Designing a minibinder for a Spiroplasma head-tail adaptor protein

The surface this binder covers is made mostly of loops and strands, with hydrophobic side chains lying among polar and charged ones. It belongs to the target, a head-tail adaptor protein from an unclassified Spiroplasma.

Target sequence: MNKRKFNDKIILIFKQTIKDEINRPILKEKYRKNIFGEILSTHINDYFIANQQTLKMEHKIIIYKHNFNNENYVEINLFGTNKEFFIKRIYDPKNDYLELFLTDNIGE

The binder has 82 residues and three helices.

Starting sequence: SIDPEKLAVFVLLHAREEIRKEVDHIDPALVNNVTEKIYPIVKKEAMKVTRKKAKDPNLMKILKKIASKAKKIIIKRIKELN

All structures here are predicted, and every binding outcome is computed from them rather than measured. Each variant is made from the running best, initially the starting design, and compared with it. Target residues are always marked as such, and all others are the binder's.

Does R20M with N32L compromise binding relative to the starting design?

Prediction: Yes, it compromises it. R20 in helix 1 originally forms a salt bridge with target E38, and N32 in helix 2 hydrogen-bonds to target D8. Hydrophobic side chains can make neither bond, which may be why the variant cannot be placed reliably on the target. Both substitutions are dropped.

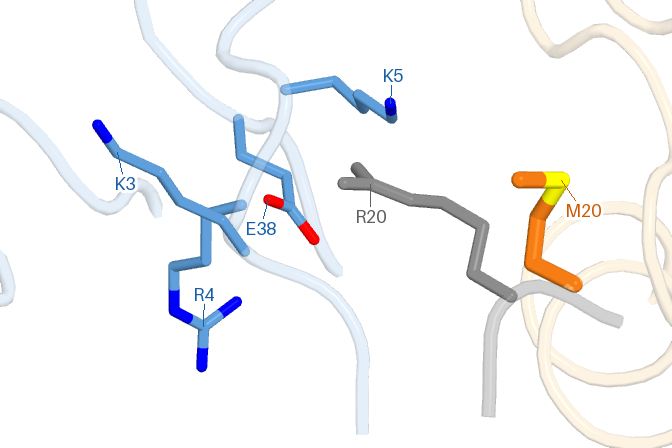
R20M near target K3, R4, K5 and E38, with the old side chain gray, the new one orange and target residues blue. In every panel, a dashed line is a polar contact in that particular model; the discussion ignores those that don't recur across predictions.

Would R20Q hurt how this binder sticks to the target?

Prediction: No, likely no real effect. Glutamine loses the salt bridge and only grazes target E38, so that bridge seems dispensable. This casts suspicion on N32L in the previous variant, although methionine may behave differently from glutamine. R20 stays.

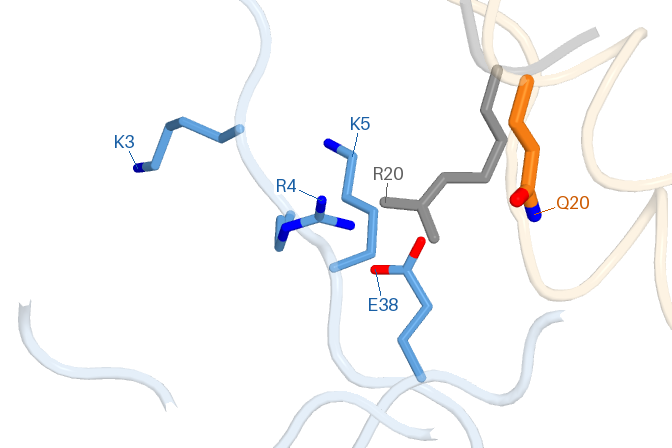
R20Q near target K3, R4, K5 and E38.

What do V9N and E36V do to the strength of the complex?

Prediction: Nothing notable. V9 in helix 1 rests against target L78 and F79, while asparagine keeps only the first contact. Position 36 in helix 2 meets target F79 as either glutamate or valine, suggesting that it needs no negative charge. Neither substitution is kept.

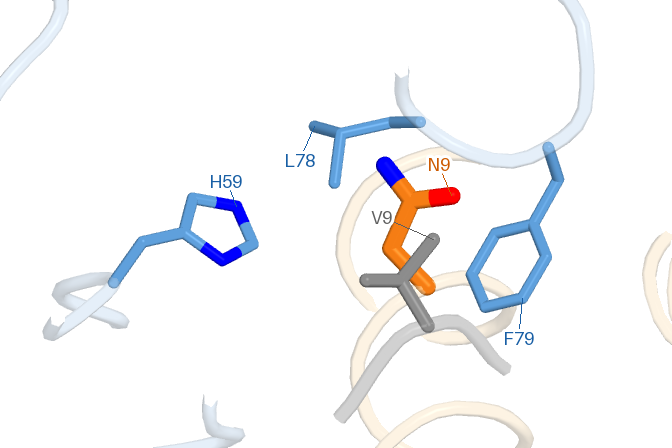
V9N near target H59, L78 and F79.

What's the binding outcome of P28A?

Prediction: No meaningful shift. P28 in helix 2 lies against target K5, whereas the smaller alanine just brushes target K5 and N7. That packing apparently adds little, and the starting design remains the running best.

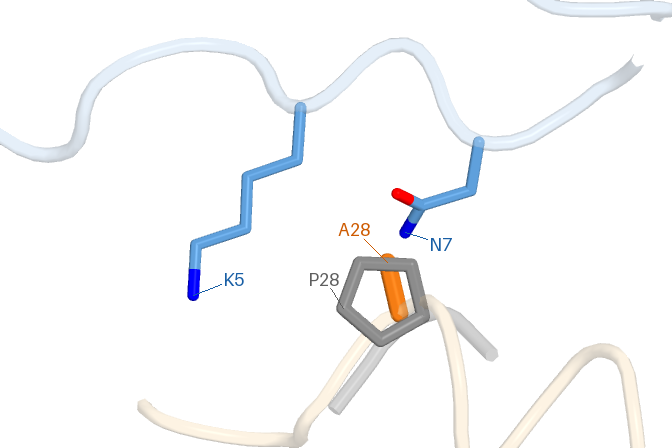
P28A beside target K5 and N7.

Suppose V9I and Y39L are swapped in. Would that be an upgrade for binding?

Prediction: Yes, an upgrade. Isoleucine, one carbon larger than valine, keeps the contacts with target L78 and F79. In helix 2, leucine touches target F79 more lightly than tyrosine, while R16 gains contact with that ring and E36 with target G80. The helices may fit better around this hydrophobic patch, though neither substitution can be credited alone. Both are carried forward.

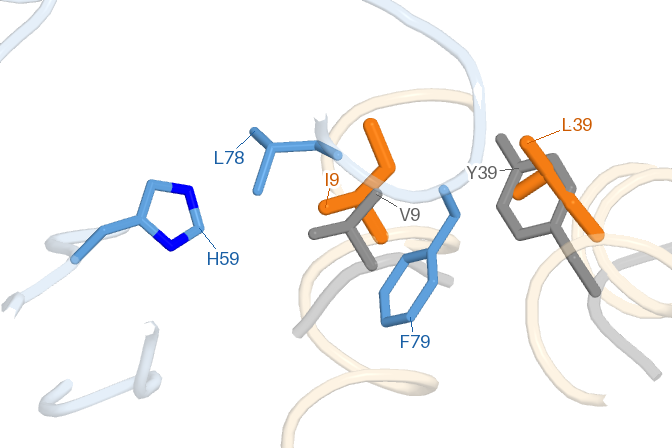
V9I and Y39L near target H59, L78 and F79.

Does L13Q with E36K compromise binding relative to the running best?

Prediction: Yes, it does. L13 in helix 1 sits against target I39, S41 and F79, and E36 against target F79 and G80. The variant has no dependable placement. Burying a polar amide in place of leucine is a plausible cost, but the charge reversal at 36 could also contribute. Both are discarded.

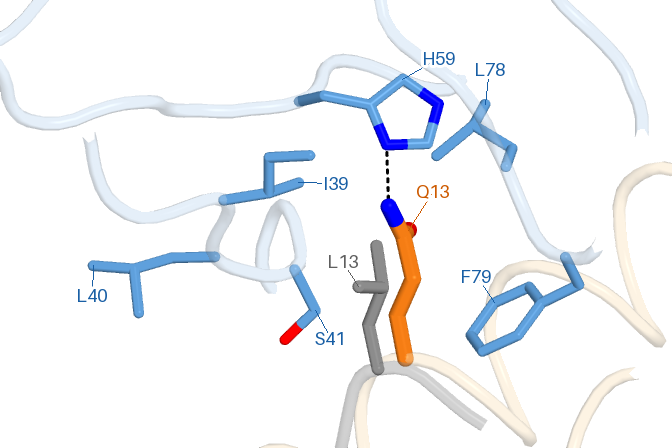
L13Q among target I39, L40, S41, H59, L78 and F79.

Would H14Q and R77K hurt the binder's hold on the target?

Prediction: No, probably no real effect. H14 in helix 1 skims target S41, and glutamine makes a hydrogen bond there, while L7 loses contact with target M57. Position 77 in helix 3 has no lasting contact either way. An added hydrogen bond evidently need not bring a net gain, and the running best stands.

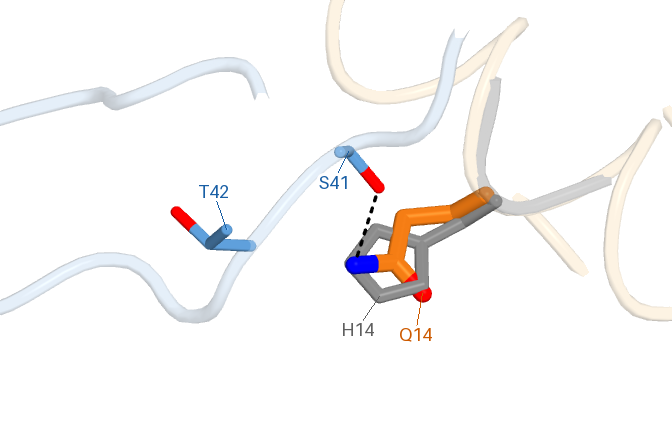
H14Q beside target S41 and T42.

What do F10H and A29I do to the strength of the complex?

Prediction: Nothing of note. F10 in helix 1 lies against target S41, H43, I44, M57 and H59. Histidine keeps the last two contacts and hydrogen-bonds to target S41, perhaps trading packing for polar bonding about evenly. Position 29 in helix 2 has no stable target partner before or after. Neither is adopted.

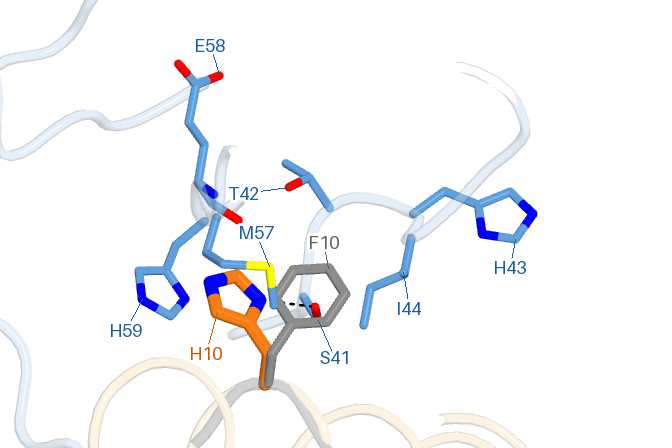
F10H among target S41, T42, H43, I44, M57, E58 and H59.

What's the binding outcome of R16K?

Prediction: A large reduction. R16 in helix 1 forms a salt bridge with target D8, hydrogen-bonds to the backbone of target I39 and leans on target F79. With lysine, the binder finds no convincing position. Since the charge is unchanged, the site probably depends on arginine's reach and its flat guanidinium group, which can donate several hydrogen bonds at once. R16 stays.

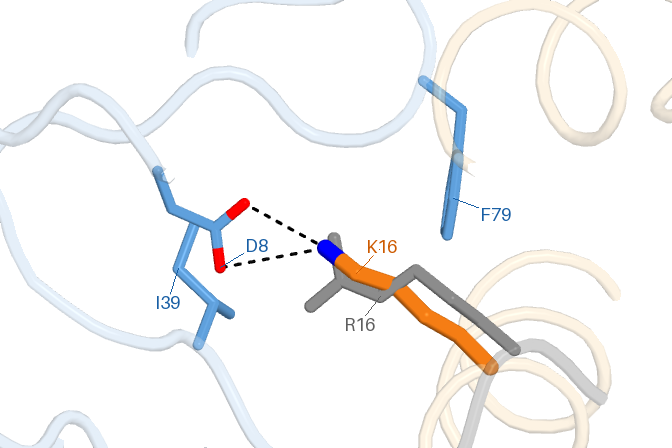
R16K near target D8, I39 and F79.

Suppose E17K and H25G go in. Would binding be upgraded?

Prediction: No, more of a wash. Lysine at 17 in helix 1 keeps glutamate's contact with target L40 but loses its hydrogen bonds to target S41. Loop position 25 makes no regular contact in either form. The charge reversal appears tolerated, but the pair is not kept.

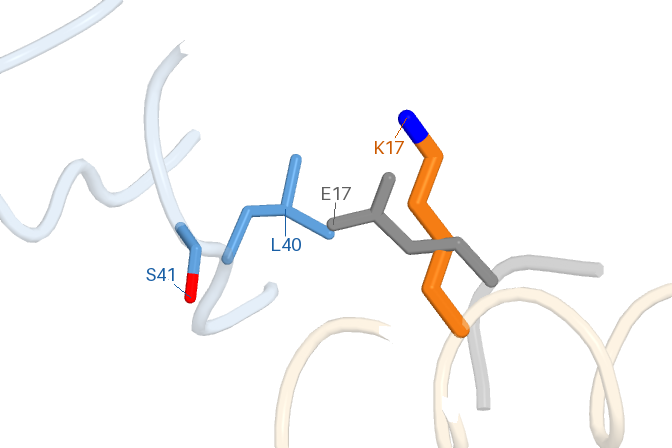
E17K beside target L40 and S41.

Does H14K with R16K compromise binding relative to the running best?

Prediction: Yes, binding suffers. The variant's position on the target is uncertain. H14 has only a glancing contact with target S41 to lose, so the likelier cause is R16K, already harmful alone, which removes the arginine linking target D8, I39 and F79. Both are dropped.

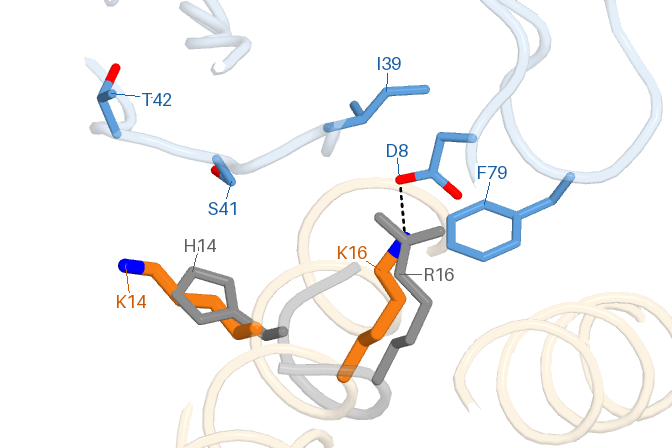
R16K and H14K near target D8, I39, S41, T42 and F79.

Would K6Y and R16F hurt how this binder sticks?

Prediction: Yes, they are expected to hurt badly. K6 in helix 1 pairs with target D104, despite the like charge of target K83 nearby, and R16 pairs with target D8. Aromatic rings replace neither salt bridge, and no trustworthy bound arrangement emerges. Losing R16 could suffice, so the effect of K6Y is unknown. Neither is retained.

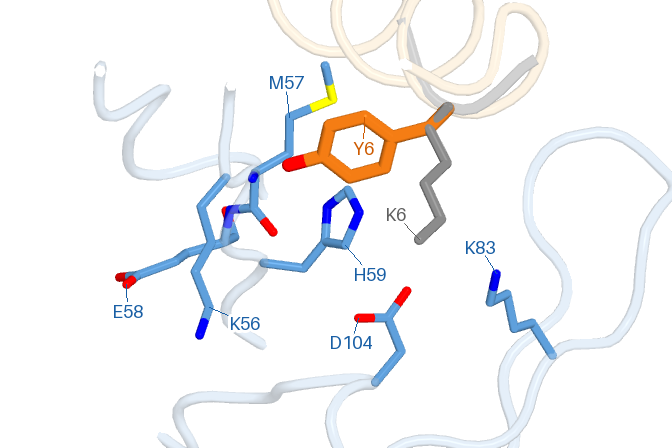
K6Y, with the variant laid onto the earlier design's pose, near target K56, M57, E58, H59, K83 and D104.

What do A15L and I38E do to the strength of the complex?

Prediction: They strengthen it. Neither position 15 in helix 1 nor 38 in helix 2 touches the target consistently, before or after. Elsewhere, H14 gains a hydrogen bond to the backbone of target T42, and E36 loses contact with target G80. The contacts do not clearly explain the gain, which might come from how the helices sit together. Both join the running best.

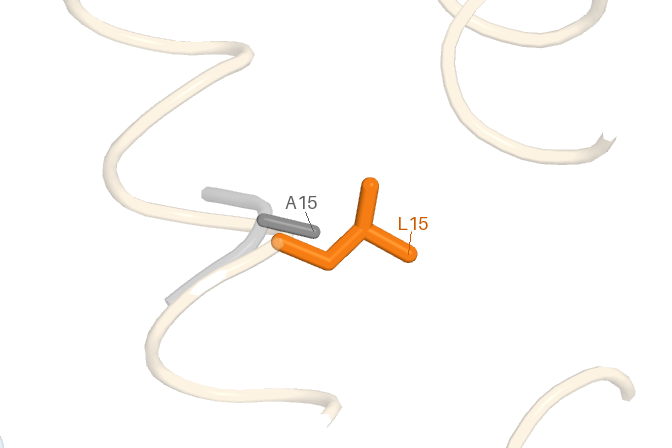
A15L, with no target residue close enough to be drawn.

What's the binding outcome of E17D?

Prediction: An improvement. In the running best, E17 simply rests on target L40. Aspartate hydrogen-bonds to target S41 instead, and P40 gains contact with target G80. With the same charge on a side chain one carbon shorter, the benefit probably lies in how the carboxylate fits against this loop. E17D is carried forward.

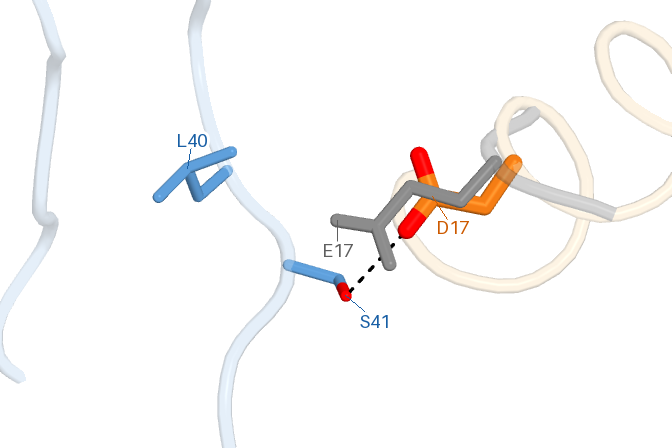
E17D beside target L40 and S41.

Suppose L12M and L13I are swapped in. Would that be an upgrade for binding?

Prediction: No, a large downgrade. Both helix 1 positions still meet target F79, and 13 still meets target S41. E5 gains a hydrogen bond to target T81, but H14 loses its bond to target T42 and P40 its contact with target G80. These changes hardly explain so large a drop. Isoleucine's branch near the backbone may fit poorly, though methionine could also be responsible. Both leucines stay.

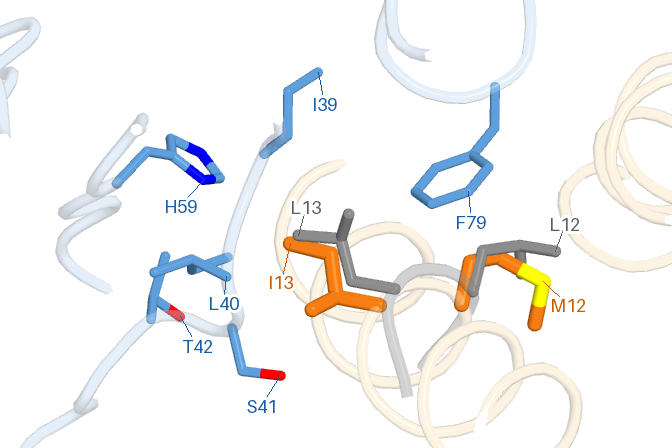
L13I and L12M near target I39, L40, S41, T42, H59 and F79.

Does D24E compromise binding relative to the running best?

Prediction: Yes, it compromises it. This loop residue keeps the hydrogen bond from its backbone to target K5, but the binder shifts. L13 and D17 gain contacts, while E5 loses its salt bridge with target K83, N32 its bond to the backbone of target N7, and L39 its contact with target F79. The longer side chain may act by displacing the whole binder. D24 stays.

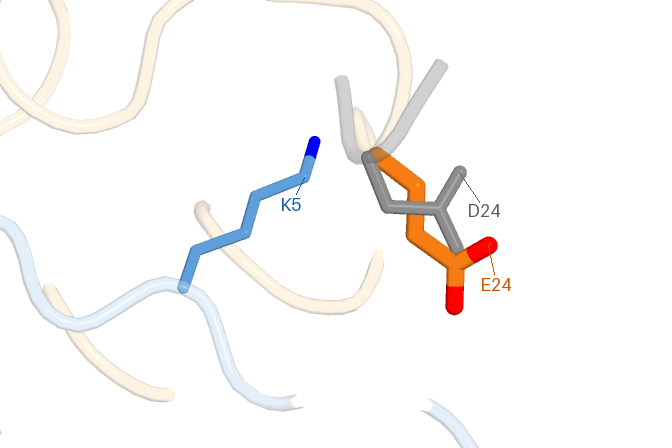
D24E beside target K5.

Would K6R and L13A hurt the binder's grip on the target?

Prediction: Yes, they are expected to hurt a great deal. In the running best, K6 only brushes target L55, M57 and D104, while L13 rests on target S41 and F79. The variant has no reliable placement, so its new contacts are unknown. Alanine probably leaves a gap where leucine sits, although a cost from arginine cannot be excluded. Both substitutions are dropped.

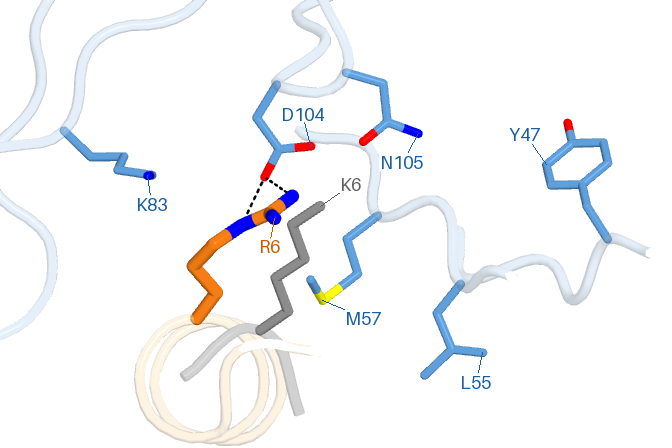
K6R near target Y47, L55, M57, K83, D104 and N105.

What does I9F do to the strength of the complex?

Prediction: It weakens it. I9 now leans on target L78, and phenylalanine also reaches target M57, F79 and K83. K6, F10 and L13 gain contacts too, yet H14, N32 and K43 lose hydrogen bonds to the backbone of target T42, N7 and L78, respectively. The ring may be too bulky for a spot that accepts valine, asparagine and isoleucine. I9 is retained.

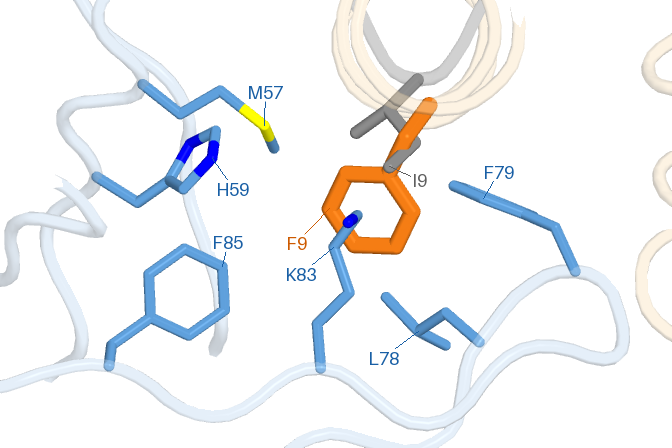
I9F among target M57, H59, L78, F79, K83 and F85.

What's the binding outcome of F10H with A54P?

Prediction: An improvement. F10 lies against target T42, H43, I44 and M57. Histidine stays against target H43 and I44 and hydrogen-bonds to both the side chain and backbone of target T42. In a loop, A54 has no regular partner, but the backbone of P54 hydrogen-bonds to target Q52, and I2 gains contact with target I49. Since F10H with A29I makes no difference in an earlier design, the gain may come from proline, from histidine's changed surroundings, or from both. Both are kept.

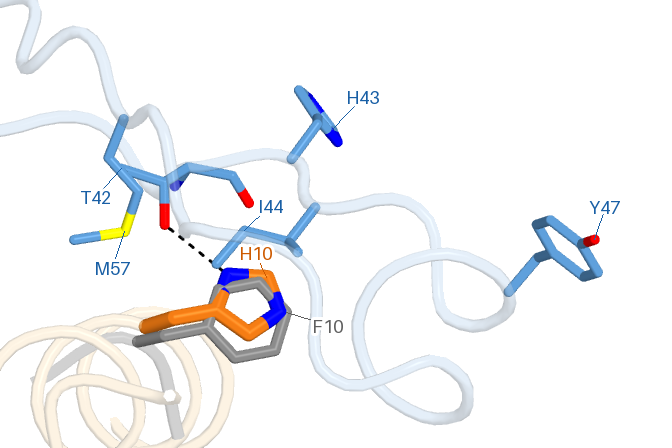
F10H among target T42, H43, I44, Y47 and M57.

This last variant is the overall best, carrying V9I, F10H, A15L, E17D, I38E, Y39L and A54P. It is predicted to bind far better than the starting design, and its interface is modelled with confidence.

Final sequence: SIDPEKLAIHVLLHLRDEIRKEVDHIDPALVNNVTEKELPIVKKEAMKVTRKKPKDPNLMKILKKIASKAKKIIIKRIKELN

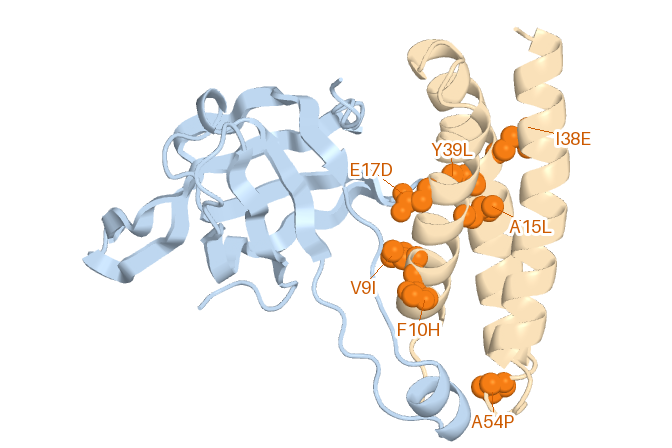
The whole final complex, with the target pale blue, the binder pale orange and the side chains that differ from the start as orange spheres.

The predictions favor a binder whose helix 1 carries the interface. The clearest requirement is arginine at 16, linking target D8, the backbone of target I39 and the ring of target F79, where even lysine fares poorly. The hydrophobic patch at target L78 and F79 suits medium-sized aliphatic side chains: I9, L12 and L13, supported by L39 from helix 2. Every variant replacing L13 does worse, though each carries a second substitution.

Along target S41 and T42, the favored design offers hydrogen-bonding side chains: aspartate at 17 and histidines at 10 and 14, with only the aspartate's benefit shown in isolation. Around this center, E5 and K6 pair with target K83 and D104, and N32 and K43 bond to the target backbone. L15 and E38 help as a pair without steadily touching the target.

The predictions argue against replacing R16, shrinking or reshaping L13 or making it polar, putting a bulky ring at 9, lengthening D24, and making 20 and 32 hydrophobic together. They favor side chains of the right length and shape over those that merely keep a charge or add contacts.